# Designing a minibinder against a RES/Xre antitoxin

The target was the antitoxin of a type II RES/Xre toxin-antitoxin system from Azospirillaceae, possibly a single domain of it.

Target sequence: MGRAAARLGGDSAFSTPIRIPADLVRLVTSGFPLASVEALCRTTLSVEELHRLVIPKRTLAHRKARGEPLSPEESDRALRIARIAALADDVFADVGAATQWLRRPTRALDGRAPLDLLASEAGAAIVEDLLMRIAHGIAA

Starting minibinder: SEESESEEEIEEELLMWILTYHIQRVKKRMKKAPEEEQERYREIIEKLERLLDNGEYKEGLQLAKDAGLI

Here is the predicted structure of the unmutated complex.
């Protein structure tokens, strides 16, 4: 899906074209370029959220100093967040509503904001399920 | 009971987001609709938003269903 790739910088951040979702998956194992971190901050996360959810501040400084990409784990977290943010935008069809929803403490998530659950695969699956329930009108 | 109240609060919260979802979809449909149809959409959206603001989520969803929008 191209909207998740766009949040990560698309063709301006990645040296190879991202044409299908599998292209992003292959890039996770290689590690995303640091330009994708900058793009994620422009499109999706505050700096504080980035360091809390994707890559700690000191770790990012280390990557920059060494010219290294994100690790596969950091790349997977970035992809997960970009994918879920794009899904929320699709579901609500409104950037403001999607942005608000991602950050609003939610009783269905035990008082957690959906964004805060995206640090793990299990949390992201729960958030994705919640978005699908909303889109399909499933309150229970 | 405390569990029953928590489940009711979660259901109400989800109904709020479901209604929010449908209002946004109706707004998107209105933007693509011919100009002569847009006043009908505006009237329905106003009613739905009033019900959302009042916490009458089931009523809002029913109105949308009756209008053929969901």
């Amino acid at each position: 899906m191209g909207r998740a790739a766009a949040r990560l910088g698309g063709d301006s951040a990645f040296s190879t074209p991202i044409r299908i979702p599998a292209d992003l998956v292959r890039l996770v194992t290689s590690g995303f370029p640091l330009a994708s971190v900058e793009a994620l901050c422009r499109t999706t996360l505050s700096v504080e959220e980035l360091h809390r959810l994707v890559i700690p501040k000191r770790t990012l400084a280390h990557r920059k100093a060494r010219g290294e990409p994100l690790s596969p784990e950091e790349s997977d977290r970035a992809l997960r967040i970009a994918r879920i943010a794009a899904l929320a935008d699709d579901v609500f069809a409104d950037v403001g509503a999607a942005t608000q929803w991602l950050r609003r403490p939610t009783r269905a998530l035990d008082g957690r904001a959906p964004l805060d659950l995206l640090a793990s695969e299990a949390g992201a699956a729960i958030v994705e399920d919640l978005l699908m329930r909303i889109a399909h009108g499933i309150a229970a | 009971s405390e569990e029953s109240e928590s489940e009711e609060e979660i259901e109400e919260e989800l109904l709020m987001w479901i209604l929010t979802y449908h209002i946004q979809r109706v707004k998107k449909r209105m933007k693509k609709a011919p100009e002569e149809e847009q006043e009908r959409y505006r009237e329905i959206i106003e009613k739905l938003e009033r019900l959302l603001d009042n916490g009458e989520y089931k009523e809002g969803l029913q109105l949308a269903k009756d209008a053929g929008l969901i």

All structures and effects described here were computed with a structural model, and none was verified by measurement.

## The binder's first helix and the target's C-terminus

With L14F in the starting design, the first running best, binding was expected to stay level. The binder's leucine had packed against target L130 and A139, whereas phenylalanine met F92, I134 and I138 in a different binding pose. The ring apparently traded one hydrophobic contact for another, and it was not kept.

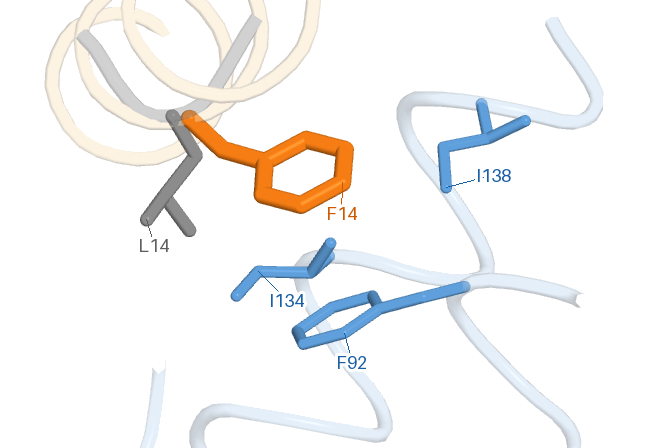
L14F by target F92, I134 and I138, with the old binder laid onto the new pose, the old side chain gray, the new one orange and target residues blue. The close-ups each come from a single predicted structure, whose polar contacts are dashed; a bond that most other predictions lack is treated as absent in the text.

With E11R, the binder was predicted to grip the target about as well as the running best. Its glutamate had only grazed target A139, and arginine lay more fully against it. Alanine offers no charged side chain to pair with, which may explain the indifference.

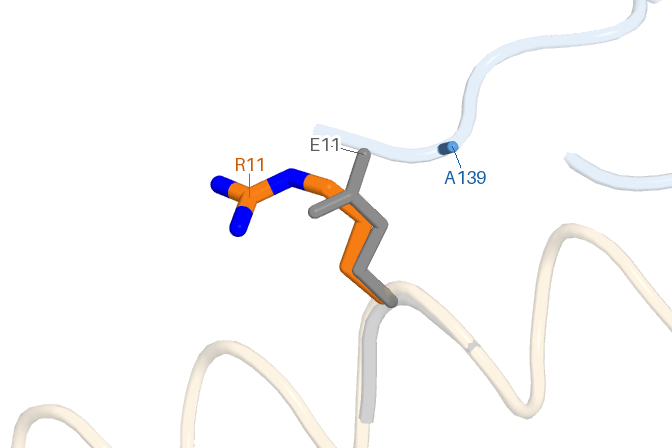
E11R beside target A139.

## The middle of the helix and its flanks

The double mutant Y21K/R25Q was predicted to lose affinity. Binder Y21 had covered target V91, I134 and A135, while binder R25 had hydrogen-bonded to the backbone of target D90. The mutant had no reliable pose, and this pair alone could not show which mutation was responsible.

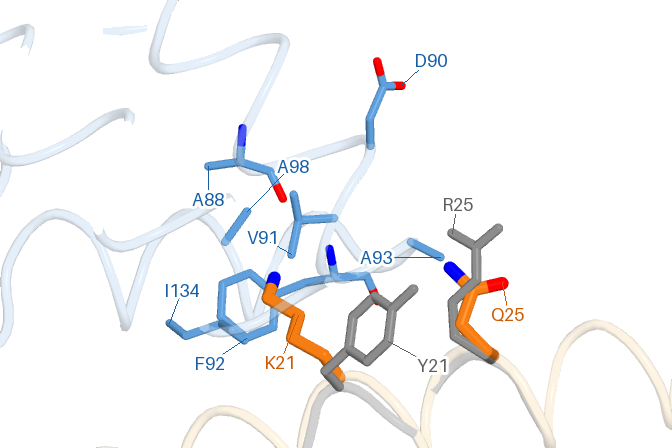
Y21K and R25Q laid onto the earlier pose, near target D90, V91, F92 and I134.

Binding of the E11K mutant was expected to match the running best. Like the glutamate, the binder's lysine merely brushed target A139. A second tolerated charge reversal suggested that this position lay at the rim of the interface.

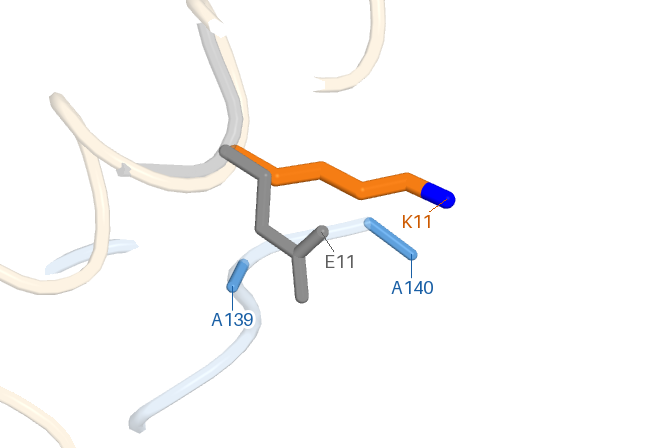
E11K beside target A139 and A140.

With E13D and L15F together, the modelled grip weakened. Binder E13 had rested on target T106 and R107 and hydrogen-bonded to the backbone of R107 and A108, while binder L15 had touched A139. No dependable pose emerged. Aspartate, one carbon shorter, may have fallen short of that loop, although the bulkier phenylalanine could also have been at fault.

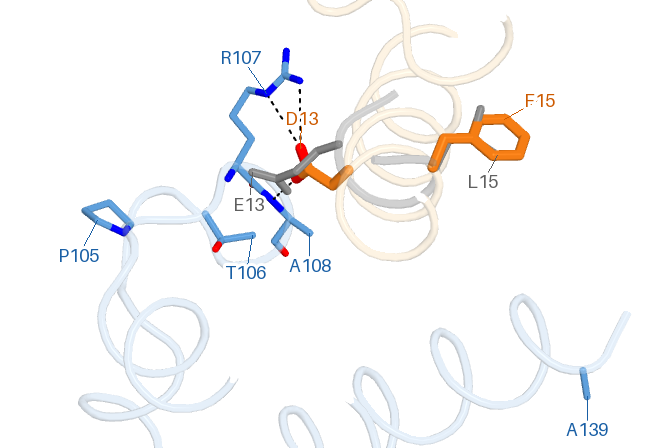
E13D and L15F with target P105 to A108 and A139.

The K28N mutant was predicted to keep the affinity of the running best. Both side chains only skimmed target A93, so shortening this binder residue and removing its charge seemed to cost little.

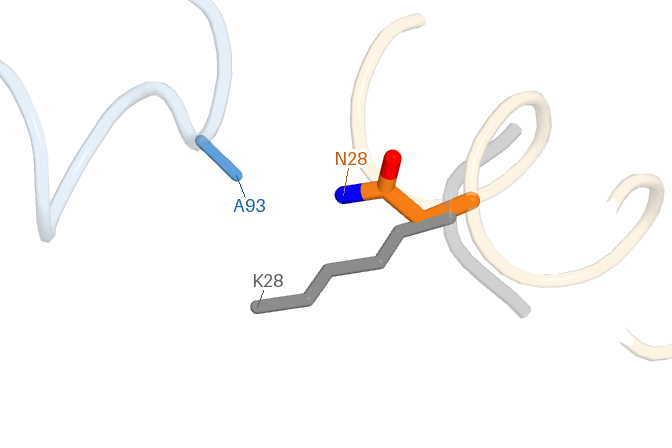
K28N beside target A93.

When Y21K was tried alone, binding was expected to decrease. The binder lost the ring that had covered target V91, I134 and A135, and its pose became uncertain. In this background, a flexible, charged lysine apparently could not replace tyrosine on that nonpolar patch.

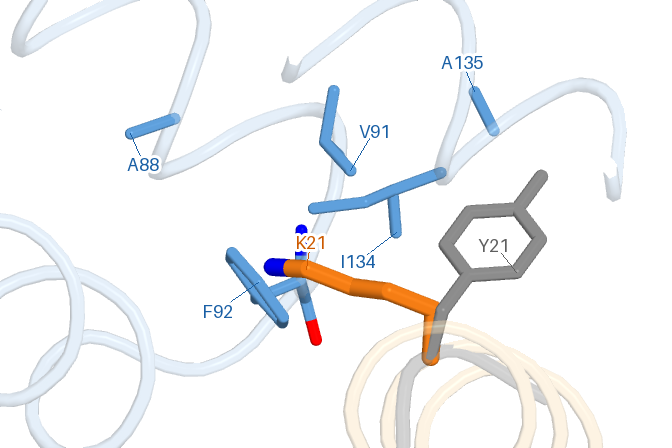
Y21K laid onto the earlier pose, near target V91, F92, I134 and A135.

With R25Q alone, the predicted grip was about the same as the running best's. The binder gave up its hydrogen bond to the backbone of target D90 for a faint contact with V91. That bond seemed dispensable, pointing to Y21K as the main liability in the earlier pair.

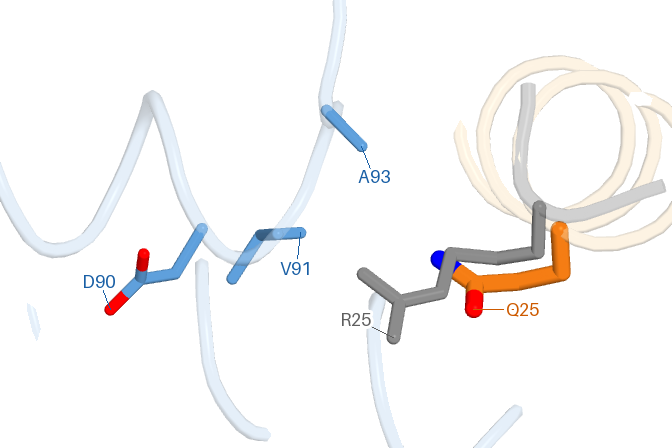
R25Q near target D90, V91 and A93.

## The helix's N-terminal turns and the target's R107 loop

The I10Q/E11Y mutant was predicted to lose affinity. Binder I10 had packed against target R107 and A108, but the mutant could not be placed with confidence. Since position 11 had tolerated other changes, replacing the hydrophobic isoleucine with polar glutamine was the likelier cause, though neither mutation was tested alone.

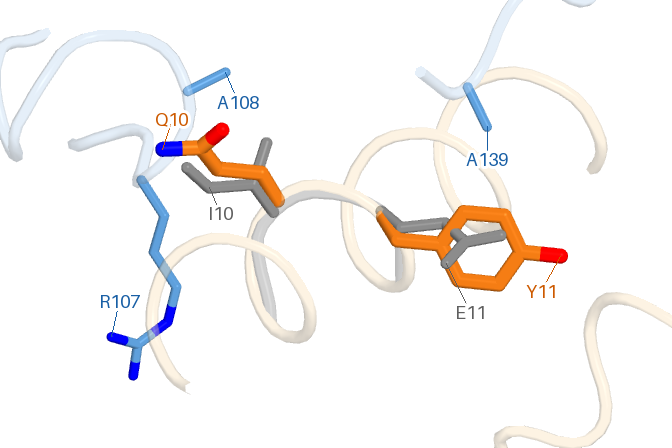
I10Q and E11Y laid onto the earlier pose, near target R107, A108 and A139.

With E11L and E13K, binding was expected to fall sharply. Again there was no trustworthy pose. Lysine at binder position 13 could not accept hydrogen bonds from the backbone of target R107 and A108, and it would bring positive charge close to R107. That was a plausible explanation, although a contribution from the leucine could not be excluded. The starting design remained the running best.

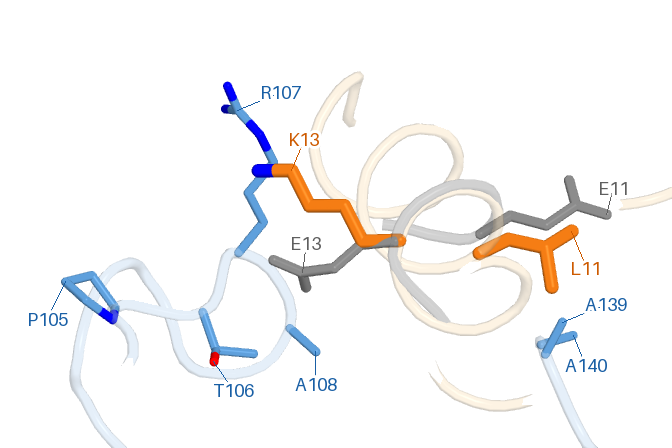
E11L and E13K laid onto the earlier pose, near target P105 to A108, A139 and A140.

## The target's D90 to D94 stretch and its neighboring surfaces

With Q24G, the binder was predicted to grip the target better. Its glutamine had leaned on target D94, whereas glycine only lightly touched F92 and A93. Glycine usually destabilizes a helix, and the contacts did not explain the gain, but removing the side chain may have let the helix settle differently. This mutant became the running best.

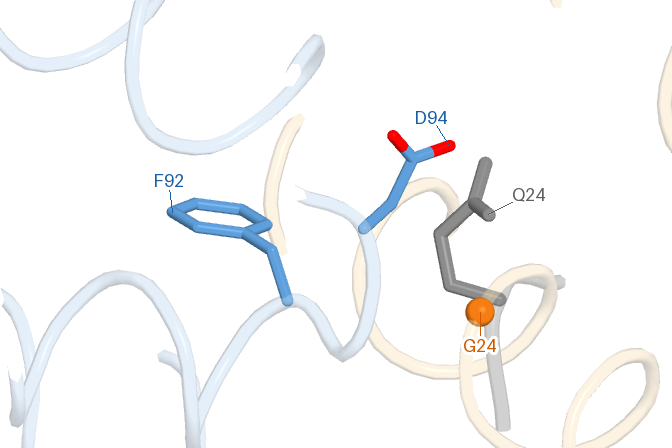
Q24G near target F92 and D94.

Adding L14F and R25Q together was predicted to raise affinity. In the glycine background, binder L14 had only grazed the target, and binder R25 had no lasting contact. Phenylalanine now packed against target L130, R133, A139 and A140, and glutamine brushed D90, V91 and A93. Binder W17 shifted from target F92 and R104 toward T106 and L130, and binder L15 left A139.

Each mutation had been neutral in the starting design, so the benefit seemed to depend on their pairing or on G24. Both were carried forward.

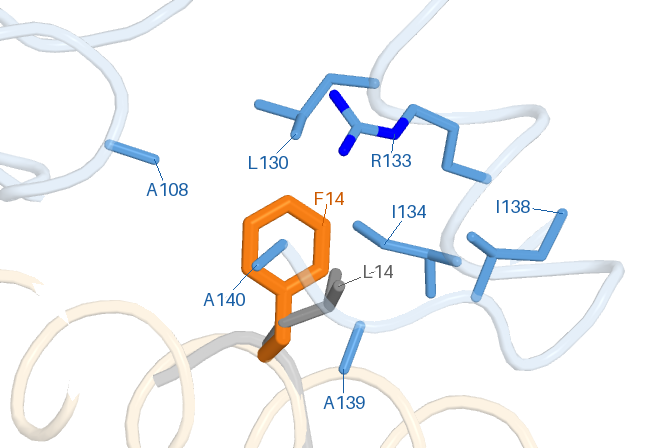
L14F among target residues including L130, R133, I134, A139 and A140.

With Q25F, binding was expected to decrease relative to the new running best. The binder's glutamine had lightly touched target D90, V91 and A93, but the ring found no stable partner. Binder F14 also picked up target A108, while binder W17 lost L130. A site offering backbone hydrogen bonds probably suited a polar side chain better, and glutamine stayed.

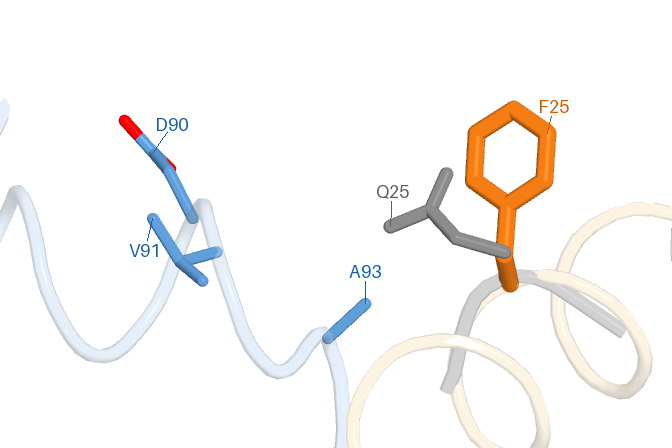
Q25F near target D90, V91 and A93.

With I10T, the modelled grip was worse. The binder's isoleucine had spanned target R107 and A108, whereas the smaller, more polar threonine reached only A108. Binder W17 also swung back from target T106 and L130 to F92 and R104. As with the earlier glutamine mutant, the result suggested a need for hydrophobic bulk here, and isoleucine was retained.

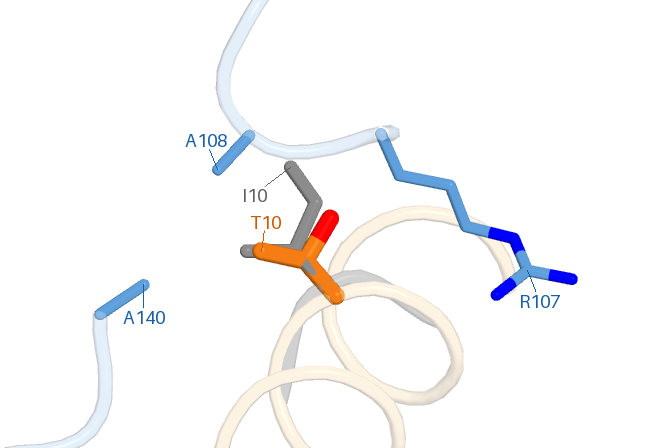
I10T near target R107, A108 and A140.

## The end of the target's C-terminal helix

The Y21K mutant, now made alongside F14, G24 and Q25, was predicted to gain a great deal of affinity. The binder's tyrosine had been touching only target V91 and A135. Lysine packed against V91, F92, I134 and A135 and hydrogen-bonded to the backbone of the last two. Binder Q25 gained a bond to the backbone of target V91 and contact with A93, and binder I18 reached A139.

Lysine's carbon chain can cover nonpolar surface while its amine caps the free carbonyls at the end of a helix. Since it had lowered predicted binding earlier, even with Q25, G24 or F14 or both probably enabled this fit. The mutant became the running best.

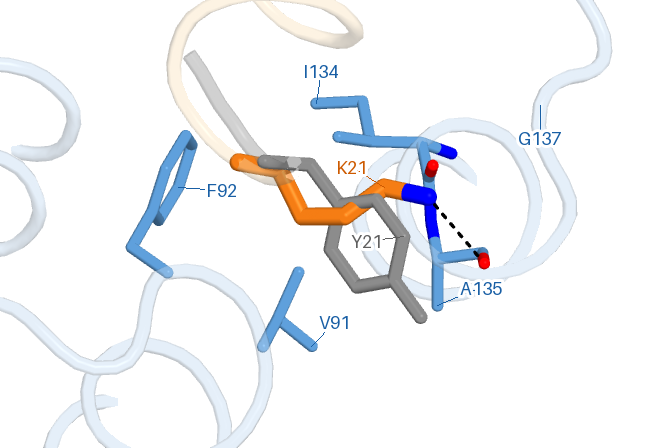
Y21K among target V91, F92, I134, A135 and G137.

With I18V, binding was expected to increase again. The binder's isoleucine had rested on target G137 and A139, while valine sat on I134 and G137. Binder W17 gained target Q100, and binder F14 lost L130. The smaller side chain may have fitted more snugly against the helix end, and it was kept.

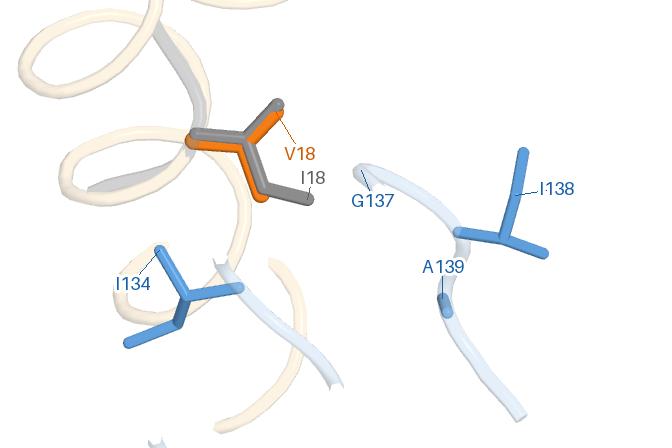
I18V near target I134, G137, I138 and A139.

## What the target wants from a binder

The best design overall carried L14F, I18V, Y21K, Q24G and R25Q. It had a confidently modelled interface and was predicted to bind far better than the starting design.

Final sequence: SEESESEEEIEEEFLMWVLTKHIGQVKKRMKKAPEEEQERYREIIEKLERLLDNGEYKEGLQLAKDAGLI

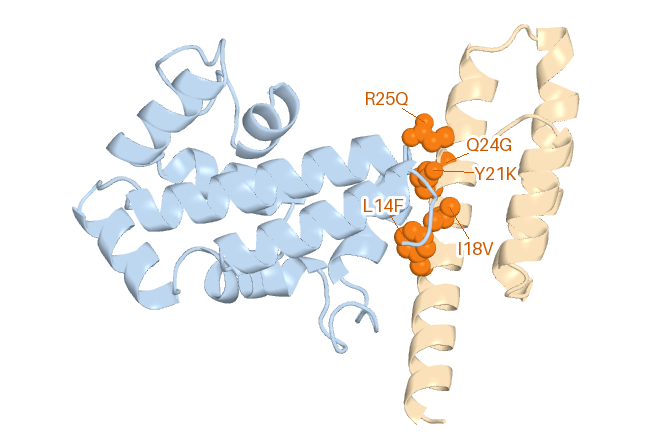
The final complex, with the target pale blue, the binder pale orange and the side chains that differ from the start as orange spheres.

The predictions favored a single helix with a hydrophobic center and polar anchors on either side. At the target's R107 loop, they favored hydrophobic I10 and the backbone-binding glutamate E13, alongside binder E9, which formed a salt bridge with R107 but was never varied.

In the center, binder F14 covered target R133 and I134, and the compact V18 met I134 and G137. Binder W17, also never varied, lay among target F92, Q100, W101, R104 and I134, with binder T20 on F92. Further along, the models favored binder K21 bonding to the backbone of target I134 and A135, glycine at position 24, and polar Q25 bonding to the backbone of target D90 and V91. Binder positions 11 and 28 tolerated the single mutations tried.

The predictions disfavored polar residues at binder position 10, an aromatic ring at 25 and, on the evidence of double mutants only, shortening E13 or reversing its charge. They favored lysine at 21 only once F14, G24 and Q25 were in place, so a rejected mutation can be worth retesting after its neighbors change.